# A minibinder against a SpoVT-AbrB domain-containing protein

The surface covered by this 92-residue minibinder was mostly helical, with exposed hydrophobic side chains flanked by polar and charged ones. It belonged to a SpoVT-AbrB domain-containing protein from a Planctomycetota bacterium. All structures and binding outcomes described here were computed, and none was measured.

Target sequence: MLSTHRLSPKNQVTIPRGRALAGSAEVSHLRGLPLMLAKPGTSERFPYVMLLTEPEMQRREQAILNDAGFTGEQKLQAITLLNGRAANMAMDAQNRIVLAQNLIEHLKLSERDVFFVDTNTALQAWNPEHYKRWAGLDEVQPPAIDLDRFLAI

Starting binder sequence: SESSETFIYYILENMLNGDVDEVVEGAADAQARLRENGYAEQVDRFLDDLGDEAIRDSVLRRFAEENGASPETIARFDAALDRLLALARAAQ

This is the structural model for those sequences.
């Protein structure tokens, strides 16, 4: 599910509910993680925000703690830095949050539009221009994968 | 230690690029949760290093030079590290 929402003058925005927020009728806040995502096949990276419920945030943290590939010191650093970067935003009964100022700055939302992408595991917030460039939607002729050929098989 | 200096540096970067109060509160909460999840030795060692004036001053000086941070910013971040230390120790 994809949707564009406008920030109010108070930086309030309605959160689209979908699979990423499924499961709890009593979601009272969202954690916002400022992250970067690479465009596939390039070195270009774009800022986005991952929006998580508190249980989903905790599940991801537990996965770090359980990963035998990290030392105890690496786990300490990862969990501490993750929580230090995460904004905490109350959500009201109409699914509205006040988007944290550091997230607005990370997304470079001078135009006041926020683009939401509901992935299976998380809700993402984007500057619409960054998402357009990341997804290649501004390309005149996208690289053709001939899906008709594969589907005819 | 050098590991702790690198870690303090990353915390300072988060303060520079984000909300100082949220960094302090989130990091302190994380320290308490990490202690409860079996990492008390790592937490205690880090907090001791954070409270060590020689280590902290060395990291703050390097951070200021590399980021062009004003003396006012460094004083604010130093005070924020004091708050982090106090919050993390109070949760013990």

The binder's first two helices lay against the target's Leu76, Ile79, Thr80 and Leu81, while the loop after its second helix reached Leu65, Gly72 and Lys75. Each trial made one or two replacements in the best design so far, called the reference, and was compared with it.

## 1. A27S and Q31L

In the binder's second helix, Ala27 grazed the target's Thr80 and Gly84, and Gln31 hydrogen-bonded to Thr80. The prediction suggested that A27S with Q31L left affinity far lower.

Ser27 remained marginal, while Leu31 packed against the target's Leu76 and Thr80. Leucine cannot hydrogen-bond through its side chain, which may have cost more than the packing returned, although the serine could also have contributed.

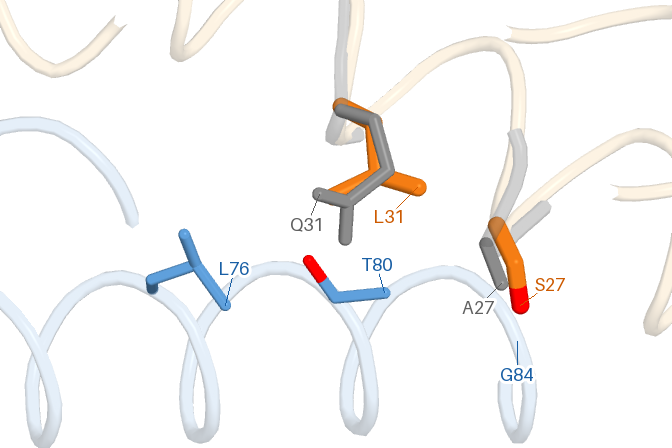
Q31L and A27S near the target's Leu76, Thr80 and Gly84, with old side chains in gray, new ones in orange and target residues in blue. Throughout, dashed lines are the polar contacts of just the one model drawn; the discussion ignores those that don't recur across predictions.

## 2. Q42E

Gln42, in the binder's third helix, only brushed the target's Gly72, Glu73 and Leu76. For the Q42E variant, predicted affinity rose, and it became the reference.

Glu42 settled against Gly72, where the absence of a side chain allows close approach. That modest contact did not explain why a negative charge helped so near the target's Glu73.

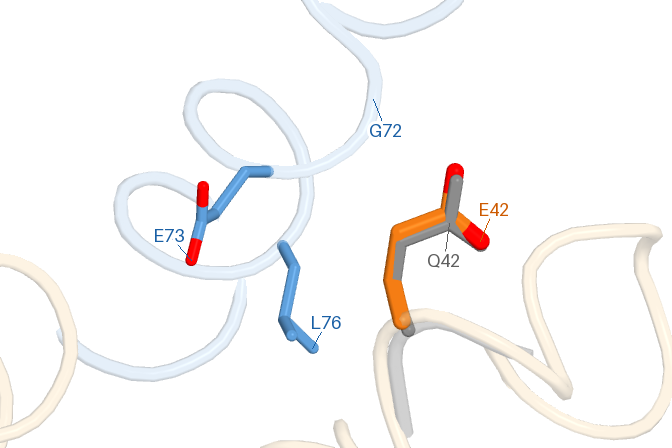
Q42E beside the target's Gly72, Glu73 and Leu76.

## 3. F7L and E42L

Phe7, in the binder's first helix, lay across the target's Leu76, Gln77, Thr80 and Leu81, while Glu42 rested on Gly72. If F7L and E42L were made together, binding would probably be severely compromised.

Leu7 kept the ring's partners, and Leu42 touched Gly72 and Glu73. Elsewhere, the binder's Ser3 lost its hydrogen bonds to Glu73 and Gln77. Weaker polar anchoring was a possible cause, but the pairing hid which replacement was responsible.

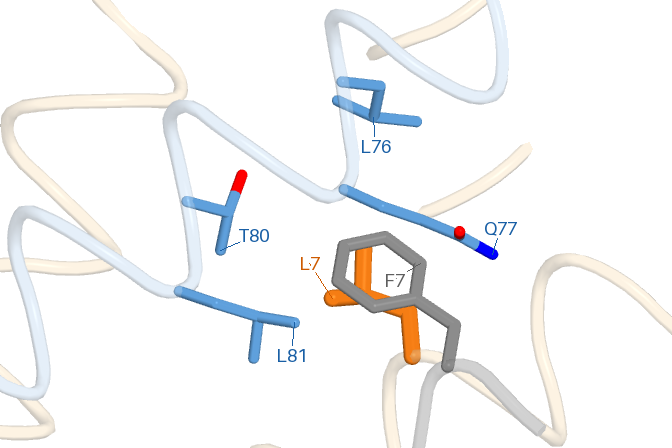
F7L against the target's Leu76, Gln77, Thr80 and Leu81.

## 4. L34Y and E42S

The binder's Leu34, in the second helix, nestled against the target's Leu76 and Ile79, and Glu42 met Gly72. On this prediction, L34Y with E42S would make binding much weaker.

The variant could not be placed reliably, so its contacts were unknown. Tyrosine may have been too bulky for leucine's hydrophobic site, or serine too short to stand in for glutamate.

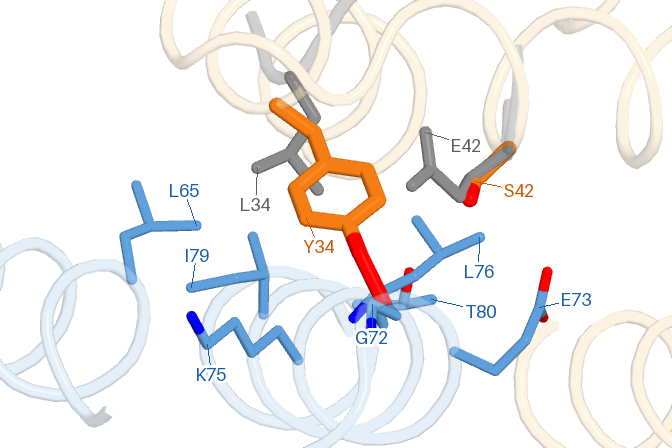
L34Y and E42S amid the target's Leu65, Gly72, Glu73, Lys75, Leu76, Ile79 and Thr80.

## 5. A27L and E42D

The binder's Ala27 lightly touched the target's Thr80, Asn83 and Gly84, while Glu42 leaned on Gly72. As a result of A27L and E42D, much predicted affinity was lost.

No dependable binding arrangement emerged. Leucine might have crowded the space over the target helix, while aspartate kept glutamate's charge but shortened its reach. Neither effect was isolated.

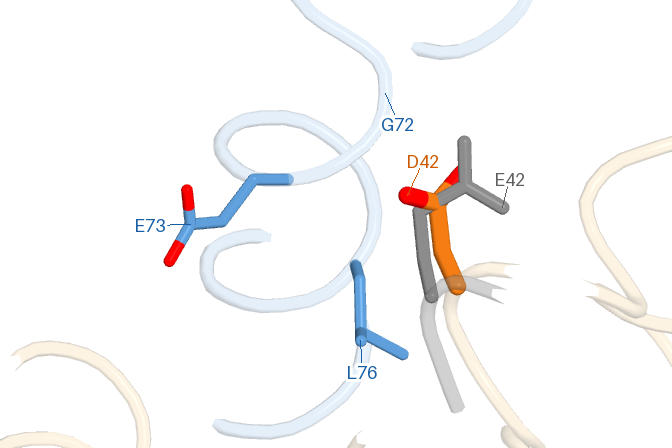
E42D near the target's Gly72, Glu73 and Leu76.

## 6. F7W and Y10L

In the binder's first helix, Phe7 covered the target's Leu76, Gln77, Thr80 and Leu81, and Tyr10 also pressed on Leu81. F7W with Y10L was computed to be highly unfavorable for binding.

The complex's geometry was uncertain. Enlarging one side chain while shrinking its neighbor a turn away could have spoiled their joint fit around Leu81.

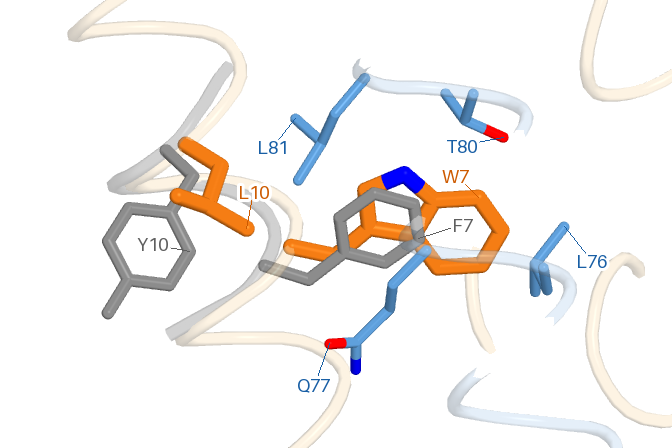
F7W and Y10L, overlaid on the reference pose, with the target's Leu76, Gln77, Thr80 and Leu81.

## 7. I11L

Ile11, also in the binder's first helix, made only glancing contact with the target's Leu81. I11L appeared to leave predicted affinity lower.

Leu11 actually packed more fully on Leu81, so the contacts did not account for the decline. Moving the side chain's branch point may have disturbed packing within the binder.

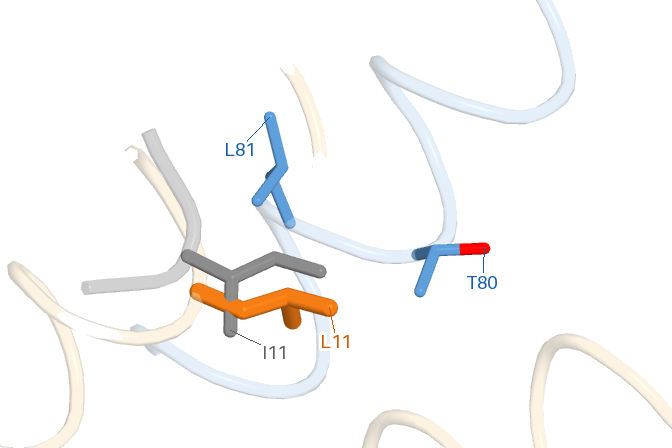
I11L beside the target's Thr80 and Leu81.

## 8. N14E and Y39W

Asn14, in the binder's first helix, hydrogen-bonded to the backbone of the target's Leu81 and lay against Arg85. The binder's loop residue Tyr39 rested on Leu65, Gly72 and Lys75. For the variant carrying N14E and Y39W, modelled affinity fell.

Glu14 formed a salt bridge with Arg85 but gave up the backbone bond. Trp39 reached Leu76 as well, while the binder's Phe7 lost touch with it. An exposed salt bridge may have been poor compensation, or the larger ring may have shifted the fit.

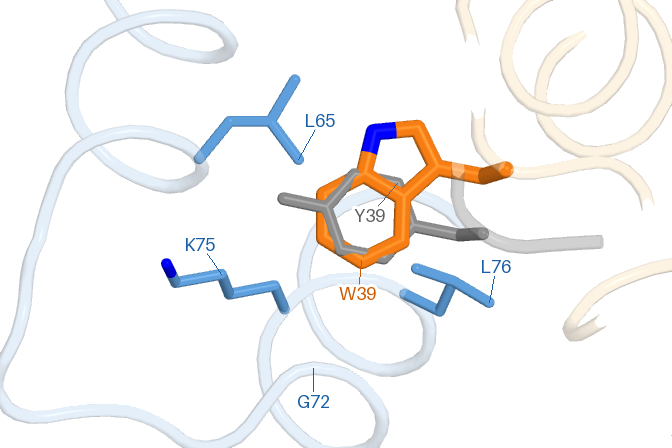
Y39W among the target's Leu65, Gly72, Lys75 and Leu76.

## 9. F7W and E22R

The binder's Phe7 sat on the target's Leu76, Gln77, Thr80 and Leu81, while Glu22, in the second helix, skimmed Gly84, Ala86, Ala87 and Asn88. If F7W and E22R were combined, binding would be expected to suffer greatly.

No trustworthy placement was found. Both variants containing Trp7 had now fared badly, suggesting limited room there, although the charge reversal at position 22 could also have mattered.

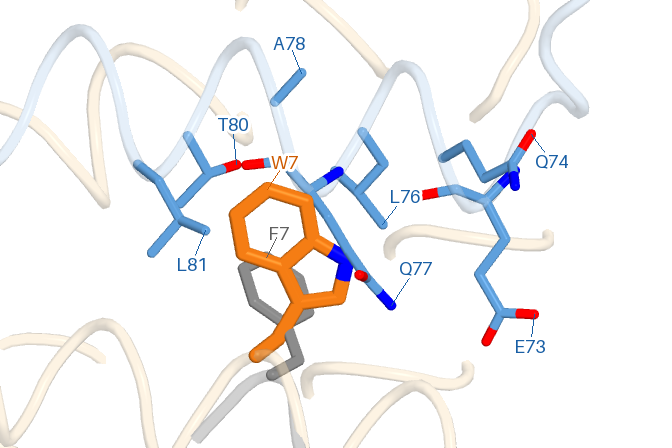
F7W, overlaid on the reference pose, with the target's Glu73, Gln74 and Leu76 through Leu81.

## 10. A30S

Ala30, in the binder's second helix, fitted against the target's Ile79 and Asn83. On this prediction, A30S alone would make binding far weaker.

The variant had no well-defined docking position. A hydroxyl pushed against isoleucine would probably shed water without finding a good partner, and serine also supports helices less well than alanine.

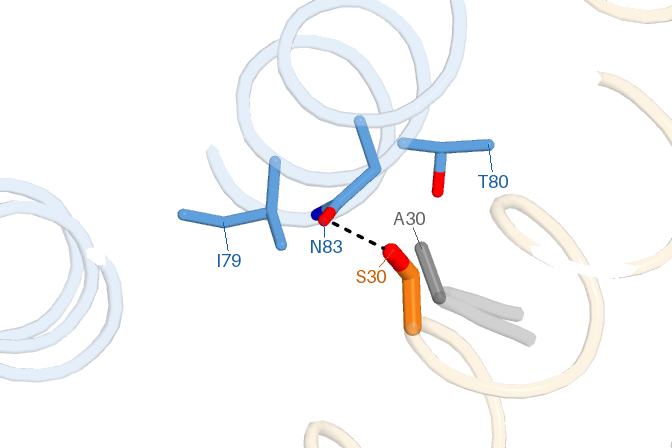
A30S facing the target's Ile79, Thr80 and Asn83.

## 11. R33K

Arg33, in the binder's second helix, formed a salt bridge with the target's Glu61 and a hydrogen bond with Asn83. As a result of R33K, affinity was lost in the model.

Lys33 retained the salt bridge and touched Leu65, but no longer bonded to Asn83. Charge alone seemed insufficient: arginine's broad guanidinium group was probably better able to engage both partners.

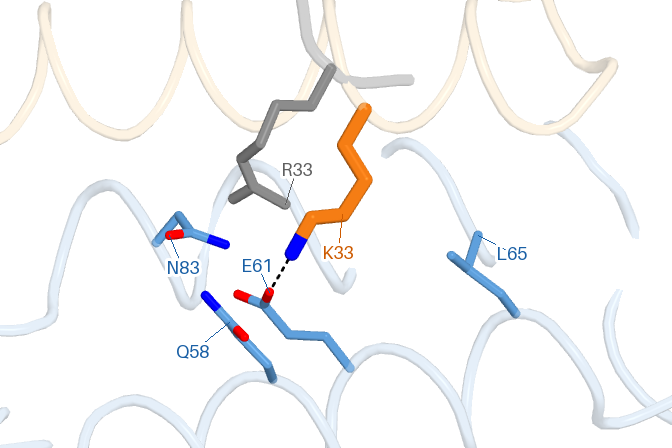
R33K near the target's Gln58, Glu61, Leu65 and Asn83.

## 12. V23M and E42G

The binder's Val23, in the second helix, lay on the target's Gly84, and Glu42 on Gly72. V23M with E42G was predicted to be strongly unfavorable for binding.

Met23 extended to Leu81, the binder's Asn14 lost its bond to that residue's backbone, and Gly42 merely grazed Leu76. Methionine may have displaced Asn14, while glycine may have loosened the third helix.

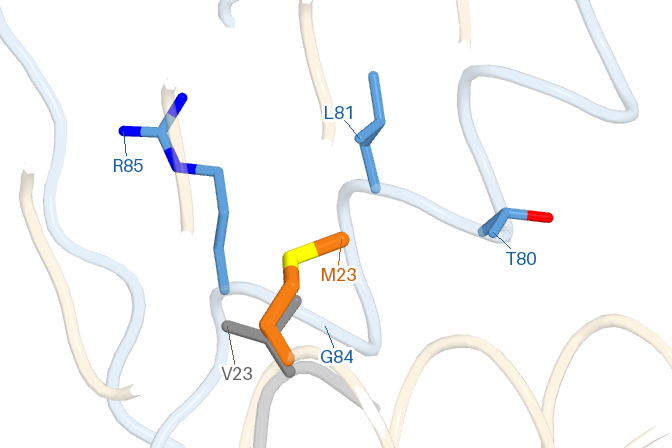
V23M beside the target's Thr80, Leu81, Gly84 and Arg85.

## 13. N17S

Asn17, in the binder's first helix, scarcely reached the target's Asn102. N17S seemed to leave predicted affinity about where it was, and the reference was retained.

Ser17 was equally peripheral, so exchanging these small polar side chains probably altered little.

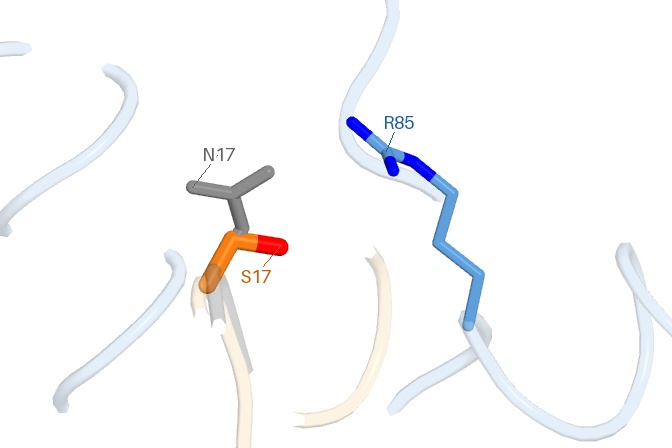
N17S with the target's Arg85.

## 14. R33Q and Y39F

The binder's Arg33 linked the target's Glu61 and Asn83, while Tyr39 lay against Leu65, Gly72 and Lys75. For the R33Q and Y39F variant, computed affinity fell sharply.

Phe39 preserved the ring's packing, but Gln33 only brushed Glu61, Ile79 and Asn83. Losing both salt bridge and hydrogen bond was the likelier cause, consistent with the milder decline for lysine, though Y39F was not tested separately.

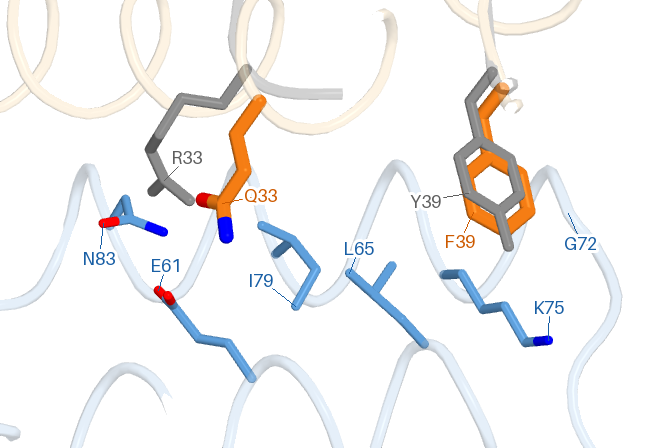
Y39F and R33Q with the target's Glu61, Leu65, Gly72, Lys75, Ile79 and Asn83.

## 15. F7L and E22Q

The binder's Phe7 spanned the target's Leu76, Gln77, Thr80 and Leu81, and Glu22 hovered by Gly84, Ala86, Ala87 and Asn88. If F7L and E22Q were both made, binding would probably be improved. This variant became the reference.

Leu7 maintained the same contacts. Gln22 hydrogen-bonded to the backbone of Gly84, Arg85 and Ala86 and packed on Ala87, while the binder's Tyr39 gained a hydrogen bond to Lys75. Unlike glutamate, glutamine can donate to backbone carbonyls, a plausible benefit, although credit belonged to the pair. Leucine's acceptance here also cast suspicion on E42L in trial 3.

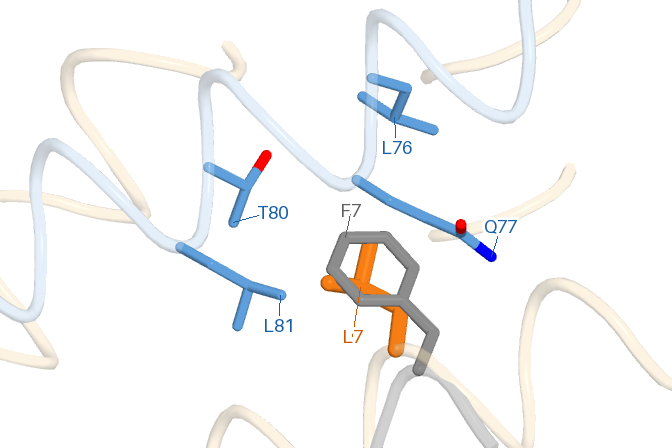
F7L facing the target's Leu76, Gln77, Thr80 and Leu81.

## 16. Y39L and Q92M

The binder's Tyr39 packed on the target's Leu65, Gly72 and Lys75 and hydrogen-bonded to Lys75. Gln92, at the binder's C terminus, had no lasting target contact. On this prediction, Y39L with Q92M would make binding essentially no different, so the reference stood.

Leu39 kept Gly72 and Lys75, and Met92 stayed off the target. Tyrosine's hydrogen bond and its reach to Leu65 therefore appeared dispensable.

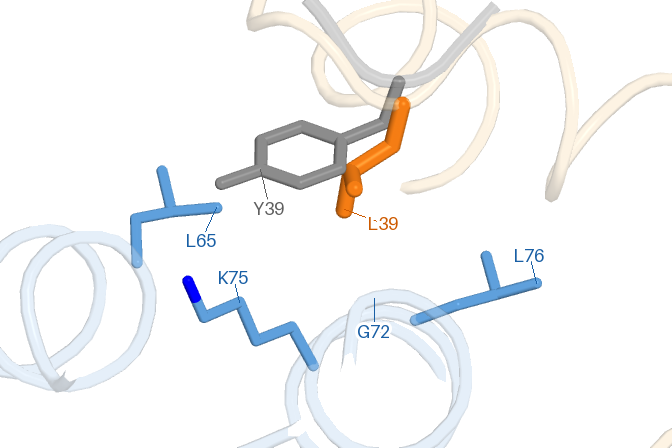
Y39L among the target's Leu65, Gly72, Lys75 and Leu76.

## What the predictions favored

The best design came from trial 15 and carried F7L, E22Q and Q42E. Its predicted binding was far better than the starting design's, and its interface was modelled with confidence.

Final binder sequence: SESSETLIYYILENMLNGDVDQVVEGAADAQARLRENGYAEEVDRFLDDLGDEAIRDSVLRRFAEENGASPETIARFDAALDRLLALARAAQ

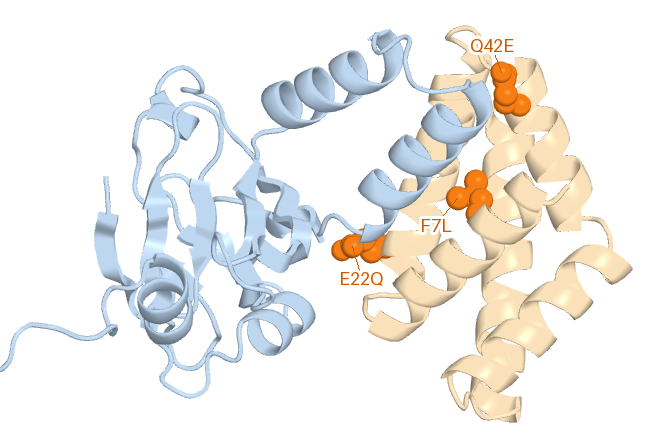
The final complex, with the target in pale blue, the binder in pale orange and side chains differing from the start as orange spheres.

The predictions favored a close hydrophobic fit over the target's Leu76, Ile79 and Leu81, supplied by the binder's Leu7, Tyr10, Ala30, Leu34 and Phe46. Position 30 preferred alanine to serine, position 11 preferred isoleucine to leucine, and position 39 tolerated leucine.

Around that core, they favored precisely placed polar groups. The binder's Arg33 joined the target's Glu61 and Asn83, Gln31 bonded to Thr80, and Asn14 and Gln22 engaged exposed backbone. Ser3 and Arg45 met the target's Glu73, and glutamate was the best residue tried at position 42.

The clearest things to avoid were a hydroxyl at binder position 30 and the loss of arginine at 33. Bulkier residues at 7, 23, 27 and 34 also accompanied large predicted losses, but only in paired replacements, so that warning remained tentative.